Reshaping a minibinder against a DUF4920 domain protein

A histidine stands out from a helix of the target, a DUF4920 domain-containing protein from Ferrimonadaceae, offering a ring that can both pack against side chains and form hydrogen bonds. An 86-residue helical minibinder is modelled against it. All structures and outcomes here are predictions, with no affinity measurements behind them.

Target sequence: MKRLSHLLLSLLLISTTTWAGSAMTFGSGIDASTTVPLATLMASPDDFVGKTVTIEGEITAVCQKRGCWMTLASDPAYPDLRVKVKDGVMEFPVSAKGQRALATGTLQKMSWNLEQTRAFYAHQAEEQGTEFDPATITEPRVMYQLSPTGVEILAQ

Starting binder: QEESGSEYTEERFEEFLEASKTAFLVIYMEDGVSEEKVKKFLEENEEEFREFMEKQYKKYSGLSDTAIFYKSKDKFNNRFGERIKQ

Folding the sequences together gives this model.
Amino acid sequence: MKRLSHLLLSLLLISTTTWAGSAMTFGSGIDASTTVPLATLMASPDDFVGKTVTIEGEITAVCQKRGCWMTLASDPAYPDLRVKVKDGVMEFPVSAKGQRALATGTLQKMSWNLEQTRAFYAHQAEEQGTEFDPATITEPRVMYQLSPTGVEILAQ
Amino acid sequence: QEESGSEYTEERFEEFLEASKTAFLVIYMEDGVSEEKVKKFLEENEEEFREFMEKQYKKYSGLSDTAIFYKSKDKFNNRFGERIKQ
């Protein structure tokens, strides 16, 4: 008599379900093909000026007036990167501070004289409701800023 | 002595006006307008801009120069913003 003994080995593949959280998207989307690590960009920003890049970082500040800029954390050795749009083009929520964001855009360089540097920090302080003394700025500054075409704020 | 020193003076207004030009230059440069283009606009429209800012300065007398500027910013952008970008 033939006996068929089948030990049915069920390979249970446990699929990890990733939640598609409430991601916020702005503009025309993210171009992953232009991805550059934010620390790499901020280590040599002149190499990226005028180029389209995609970067990722933690949101460290958002403009409290109109949400038209945010800052992304880079390496502690480098300043945070400012991501700025024209007023009314994108409005980043202040509540997004601490979340991660992706941004695709063009890196700008602004080389400002002393008076322009002071005016910039006075304007930024007003937008954040903070105090600023122009006399603390004693030298002209160069600033780098991403002009985004697309931003995605990731849910966590 | 003709005037009290407690209100508007031409010298105080001129200081406010020059600081305001620098602040608007920075604002529009952050939006990607060239420094040259903003300066050219302000030069070509100097009387209109001056009259606009003088009206705001007198309207909000008693506020700091910074407060007057930021109360004027939206109104300025509505009147001049598209024209500067052309």
């Amino acid at each position: 008599m033939k006996r068929l003994s089948h030990l049915l080995l069920s390979l249970l593949l446990i699929s990890t379900t990733t939640w598609a959280g409430s991601a916020m998207t702005f503009g025309s989307g993210i171009d992953a093909s232009t991805t550059v690590p934010l620390a790499t960009l901020m280590a040599s920003p002149d190499d990226f000026v005028g180029k389209t890049v995609t970067i990722e970082g933690e949101i460290t500040a958002v403009c409290q007036k109109r949400g038209c800029w945010m800052t992304l954390a880079s390496d502690p050795a480098y300043p945070d990167l400012r991501v700025k749009v024209k007023d009314g083009v994108m409005e980043f929520p202040v509540s997004a501070k601490g979340q991660r964001a992706l941004a695709t855009g063009t890196l700008q360089k602004m080389s400002w004289n002393l008076e322009q540097t002071r005016a910039f920090y006075a304007h930024q302080a007003e937008e954040q409701g903070t105090e600023f003394d122009p006399a603390t700025i004693t030298e002209p500054r160069v600033m780098y800023q991403l002009s985004p075409t697309g931003v995605e704020i990731l849910a966590q | 002595q003709e005037e009290s020193g407690s209100e508007y003076t031409e010298e105080r207004f001129e200081e406010f006006l020059e600081a305001s030009k620098t602040a608007f230059l920075v604002i529009y440069m952050e939006d990607g307008v060239s420094e040259e283009k903003v300066k050219k606009f302000l030069e070509e429209n100097e009387e209109e801009f001056r009259e606009f800012m003088e009206k705001q300065y007198k309207k909000y007398s008693g506020l700091s120069d910074t407060a007057i500027f930021y109360k004027s910013k939206d109104k300025f952008n509505n009147r001049f913003g598209e024209r500067i970008k052309q």

The binder's first and third helices meet this histidine, target His123. Nearby, the target presents a nonpolar patch of Met110, Trp112 and Phe120, and the positively charged Arg82 and Lys84. Each step makes several swaps in the baseline, the best binder so far.

Step 1 changes glutamate 30 to tyrosine in the first helix, with tyrosine 70 to lysine and aspartate 74 to serine in the third. The set is predicted to be damaging. Binder Glu30's salt bridge to target Arg82 becomes a hydrogen bond, Lys70 leaves target His123, and Ser74 gives up the salt bridge to target Arg66. New polar contacts elsewhere apparently fail to compensate, and the starting design remains the baseline.

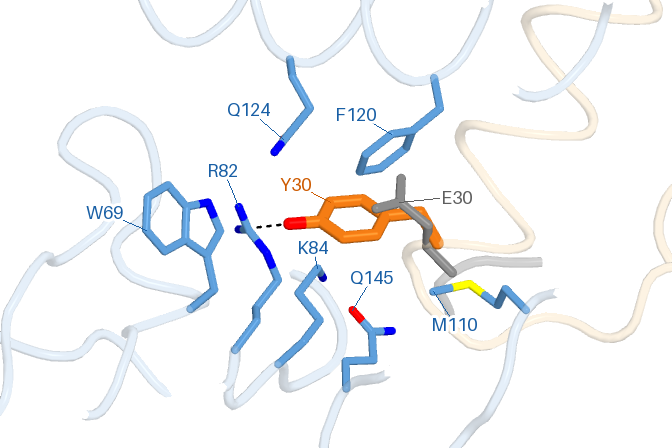
Glutamate 30 to tyrosine near target Arg82, Lys84 and Phe120, with the old side chain gray, the new one orange and target residues blue. Only one of the repeated predictions is pictured each time, with dashes for its possible hydrogen bonds; the discussion ignores those that don't recur across predictions.

Step 2 combines isoleucine 27 to leucine, glutamate 30 to tyrosine, tyrosine 70 to methionine and lysine 73 to arginine. This is predicted to be severely damaging. All the original side chains touch target His123, so its surroundings may be disrupted. The variant has no reliable placement on the target, leaving no new contacts to inspect.

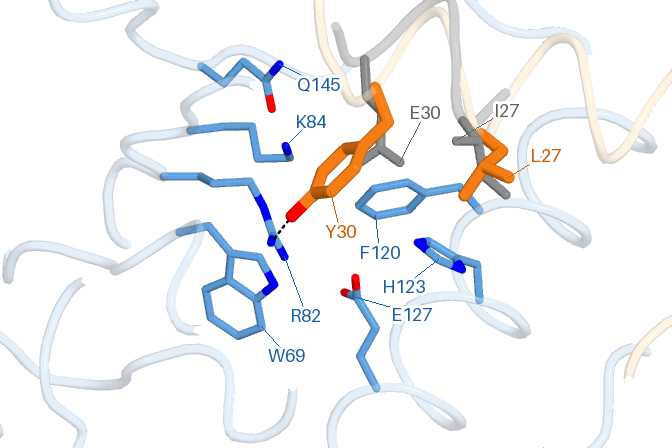
Glutamate 30 to tyrosine and isoleucine 27 to leucine, near target Arg82, Phe120 and His123.

Step 3 swaps leucine 25 to methionine, valine 26 to glutamine, glutamate 30 to lysine and, in the second helix, glutamate 35 to glutamine. A strongly damaging effect is predicted. The binding geometry is uncertain, but chemistry suggests trouble: a polar amide replaces the valine against target Trp112 and Phe120, and a positive charge replaces the partner of target Arg82.

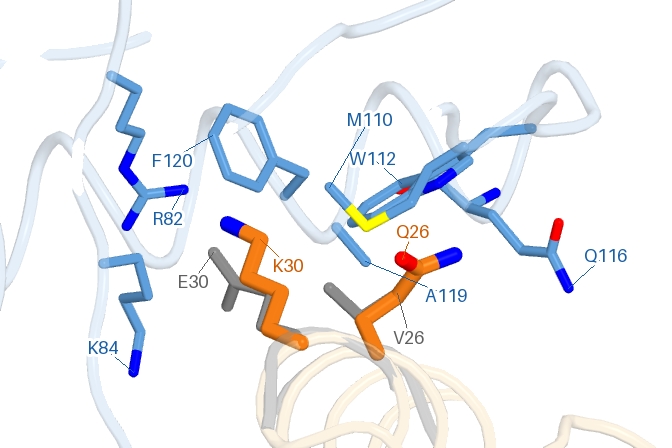
Glutamate 30 to lysine and valine 26 to glutamine, overlaid on the baseline pose near target Arg82 and Trp112.

Step 4 takes alanine 23 to leucine, isoleucine 27 to threonine and glutamate 30 to tyrosine. These swaps are predicted to be highly damaging, and no dependable complex emerges. Any packing that leucine could add near target Ala119 may be outweighed by a smaller side chain at target His123 and the missing charge opposite target Arg82.

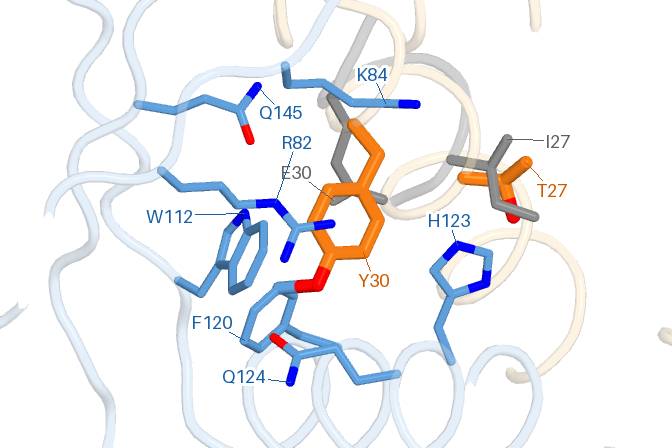
Glutamate 30 to tyrosine and isoleucine 27 to threonine, beside target Arg82, Trp112 and His123.

Step 5 brings valine 26 to glutamine, isoleucine 27 to tyrosine, glutamate 35 to glutamine and tyrosine 70 to lysine. Together they are predicted to be severely damaging. The binder's position is unresolved, perhaps because its packing at target Trp112, Phe120 and His123 is altered all at once.

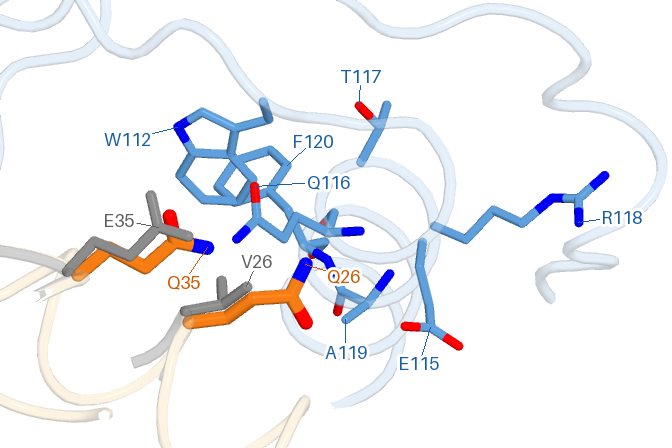
Valine 26 and glutamate 35 each to glutamine, overlaid on the baseline pose near target Trp112, Gln116 and Phe120.

Step 6 changes glutamate 30 to glutamine, aspartate 31 to asparagine, leucine 42 to phenylalanine and tyrosine 70 to phenylalanine. The predicted effect is damaging. The new amides still form hydrogen bonds, but cannot keep the salt bridges to target Arg82 and Lys84, a plausible cost. Binder Phe70 extends its packing to target Ala122, while position 42 stays off the interface.

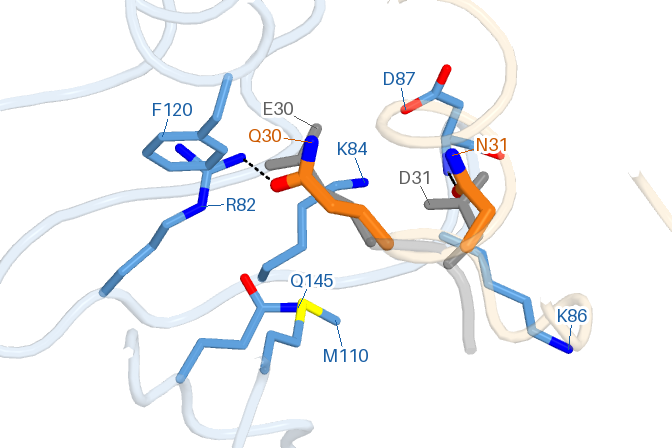
Glutamate 30 to glutamine and aspartate 31 to asparagine, with target Arg82, Lys84 and Asp87.

In step 7, valine 26 to glutamine joins glutamate 30 to valine and aspartate 31 to threonine. The trio is predicted to be very damaging. No trustworthy arrangement is found, possibly because the acids facing target Arg82 and Lys84 disappear while binder position 26 turns polar.

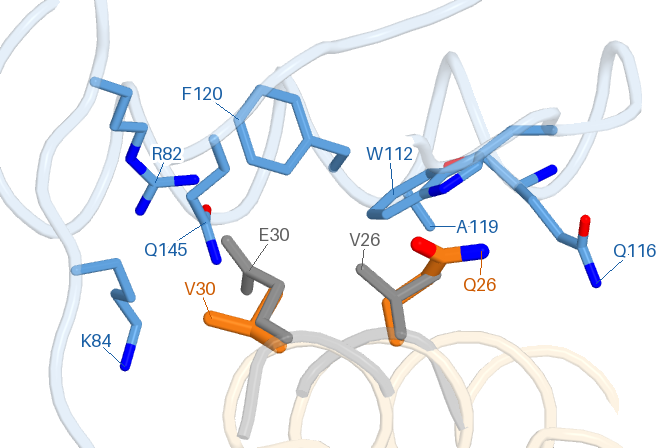
Glutamate 30 to valine and valine 26 to glutamine, superimposed on the baseline pose by target Arg82 and Phe120.

Step 8 swaps glutamate 30 to lysine, tyrosine 70 to glycine and lysine 73 to glycine. It is predicted to be severely damaging, and the binder cannot be placed with confidence. Glycine removes side chains that meet target His123 and tends to loosen helices, while lysine may repel target Arg82. The baseline is still the starting design.

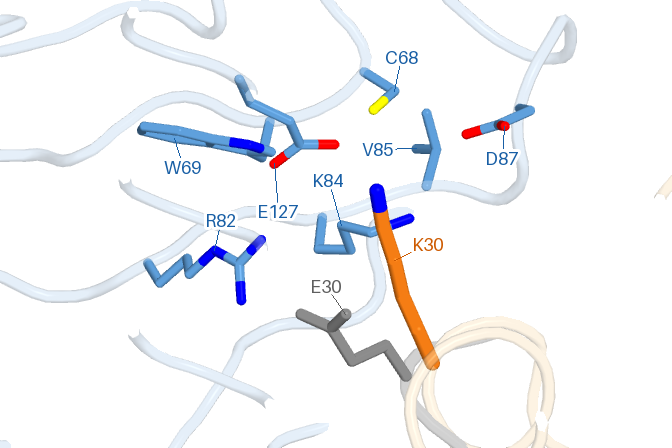
Glutamate 30 to lysine, overlaid on the baseline pose near target Arg82, Lys84 and Asp87.

Step 9 changes alanine 23 to methionine, glutamate 35 to glutamine and asparagine 77 to histidine. This set is predicted to be advantageous. Where alanine only grazes target Ala119, the longer methionine lies against both it and target His123. Binder Gln35 keeps the hydrogen bond to target Gln116, and binder His77 makes no lasting contact. Elsewhere, binder Leu25 and Met29 gain packing, and binder Tyr70 replaces Lys73 in hydrogen bonding to target His123. Fuller packing along the first helix is a likely explanation, though no swap is tested alone. All three enter the baseline.

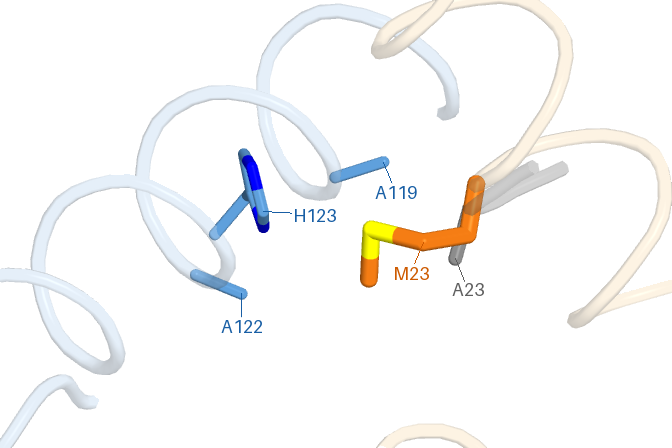
Alanine 23 to methionine, beside target Ala119, Ala122 and His123.

Step 10 makes the swaps isoleucine 27 to serine, methionine 29 to leucine, glutamate 30 to tyrosine and, in a loop, glycine 32 to asparagine. They are predicted to be strongly damaging. Without a credible complex, the suspects are the baseline contacts at risk: packing on target His123, Met110 and Trp112, and the salt bridge to target Arg82.

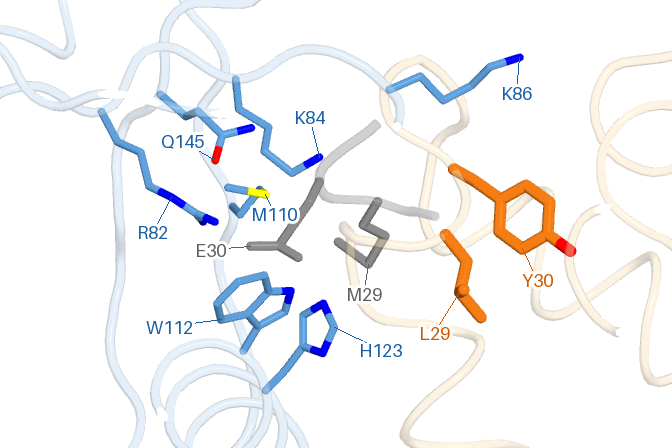
Glutamate 30 to tyrosine and methionine 29 to leucine, overlaid on the baseline pose near target Arg82 and Met110.

Step 11 combines threonine 22 to arginine, isoleucine 27 to glutamine, aspartate 31 to tryptophan and tyrosine 70 to asparagine. A severely damaging result is predicted, with no settled binding mode. Bulky residues replace the compact partners of target Glu115 and Lys84, which may crowd the interface, and amides replace the packing groups at target His123.

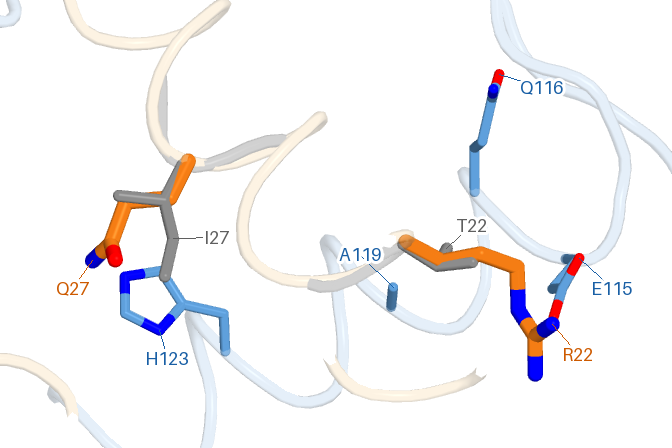
Threonine 22 to arginine and isoleucine 27 to glutamine, superimposed on the baseline pose by target Glu115 and His123.

Step 12 takes isoleucine 27 to glutamate, methionine 29 to phenylalanine, aspartate 31 to glutamate and lysine 73 to arginine. The combination is predicted to be highly damaging. Its contacts cannot be read reliably, but putting a charge where isoleucine rests on target His123 is one possible cause.

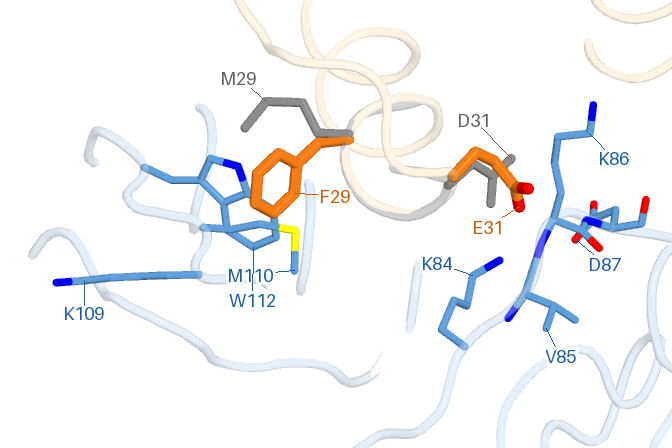
Methionine 29 to phenylalanine and aspartate 31 to glutamate, overlaid on the baseline pose near target Lys84 and Met110.

Step 13 changes methionine 23 to phenylalanine, leucine 25 to isoleucine, aspartate 31 to glutamate and tyrosine 70 to histidine. These are predicted to be tolerated, with essentially no change. Binder Phe23 keeps contact with target His123, Ile25 withdraws from target Gln116, and Glu31 loses the salt bridge to target Lys84. Binder His70 trades target His123 for target Lys65 and Glu127, and binder Lys73 pairs with that glutamate. Gains and losses seem to cancel, and the step 9 baseline stays.

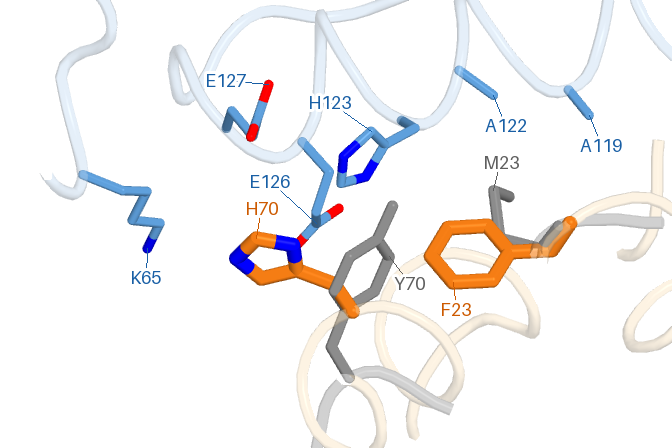
Tyrosine 70 to histidine and methionine 23 to phenylalanine, with target Lys65, His123 and Glu126.

Step 14 swaps threonine 22 to histidine, methionine 29 to asparagine, glutamate 30 to tyrosine and lysine 85 to glutamate. The set is predicted to be very damaging, and its placement is doubtful. Reversing the charge at binder position 85 could relieve repulsion from target Lys86, but the established partners of target Glu115, Met110 and Arg82 are all replaced.

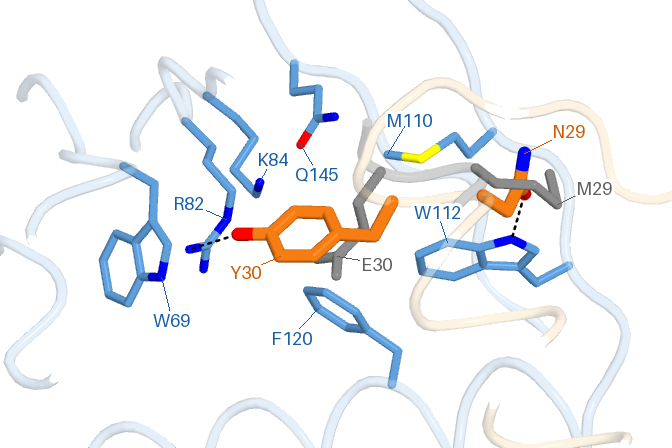
Glutamate 30 to tyrosine and methionine 29 to asparagine, near target Arg82, Met110 and Trp112.

Step 15 brings methionine 23 to phenylalanine, phenylalanine 24 to isoleucine, glutamate 30 to methionine and tyrosine 70 to phenylalanine. An advantageous effect is predicted. Binder Met30 gives up the salt bridge to target Arg82 but lies across target Met110, Trp112 and Phe120, keeping the backbone hydrogen bond to target Gln145. A flexible nonpolar chain plausibly suits this patch, even as binder Met29 eases away from it. Binder Phe23 and Phe70 both reach target Ala122, binder Lys73 bonds to target His123 and Glu126, and binder Ile24 has no steady partner. Both phenylalanines appear earlier in sets that bring no gain, so the credit belongs to the combination, which becomes the baseline.

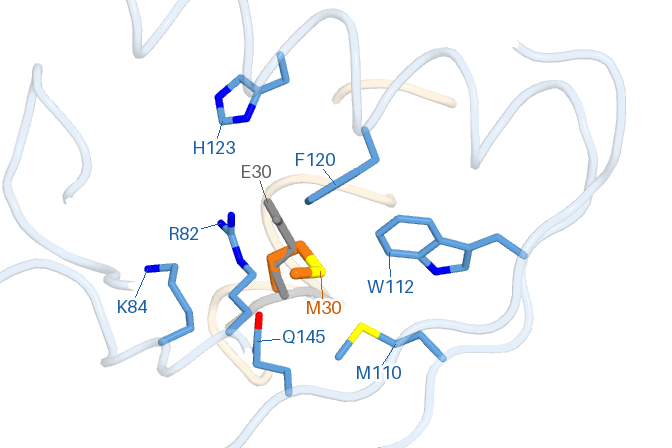
Glutamate 30 to methionine, among target Arg82, Met110, Trp112 and Phe120.

Step 16 changes isoleucine 27 to asparagine, methionine 29 to phenylalanine, phenylalanine 70 to serine and lysine 85 to histidine. This is predicted to be damaging. Binder Asn27 hydrogen bonds to target His123, Phe29 covers target Met110 and Trp112, and His85 meets target Lys86. However, binder Ser70 lacks the ring's packing on target Ala122 and His123, and binder Lys73 loses its salt bridge. Those losses probably dominate, and the swaps are dropped.

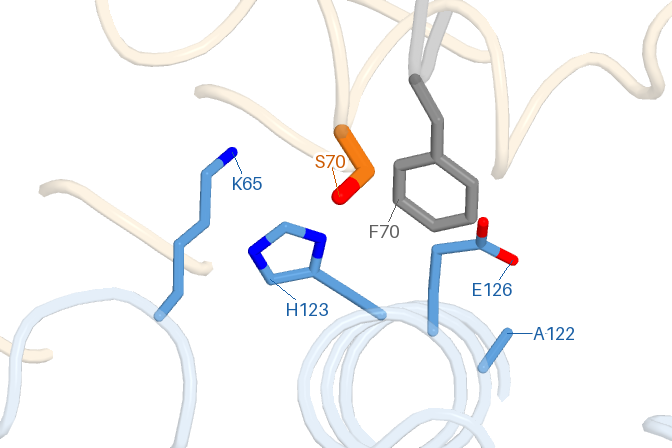
Phenylalanine 70 to serine, beside target Lys65, Ala122, His123 and Glu126.

The best design is the step 15 baseline, predicted to be far better than the start and modelled with a confident interface. It carries Phe23, Ile24, Met30, Gln35, Phe70 and His77.

Final binder: QEESGSEYTEERFEEFLEASKTFILVIYMMDGVSQEKVKKFLEENEEEFREFMEKQYKKYSGLSDTAIFFKSKDKFHNRFGERIKQ

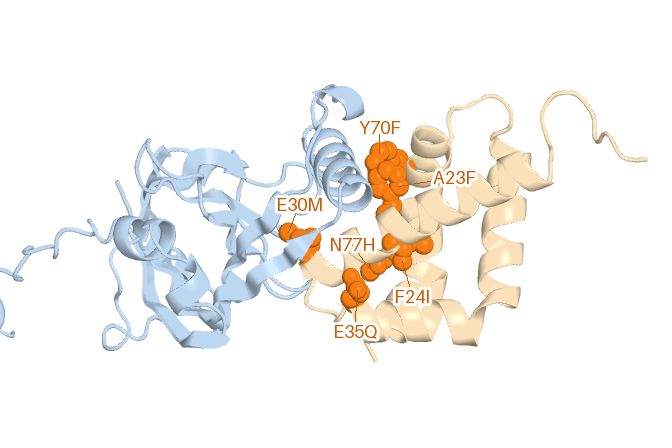
The whole final complex, with the target pale blue, the binder pale orange and side chains that differ from the start as orange spheres.

The predictions favor a nonpolar binder face with charged edges. Binder Val26 and Met30 cover the patch around target Trp112 and Phe120. A large nonpolar residue at binder position 23, Ile27 and a ring at 70 line the target helix bearing His123. At the edges, binder Thr22 rests on target Glu115 and Gln116, while binder Asp31, Lys73 and Asp74 pair with target Lys84, Glu126 and Arg66, respectively. The predictions disfavor glutamine at binder position 26, replacing Ile27 or Met29, tyrosine or lysine at 30, and removing the ring at 70, although each of these warnings comes from grouped swaps.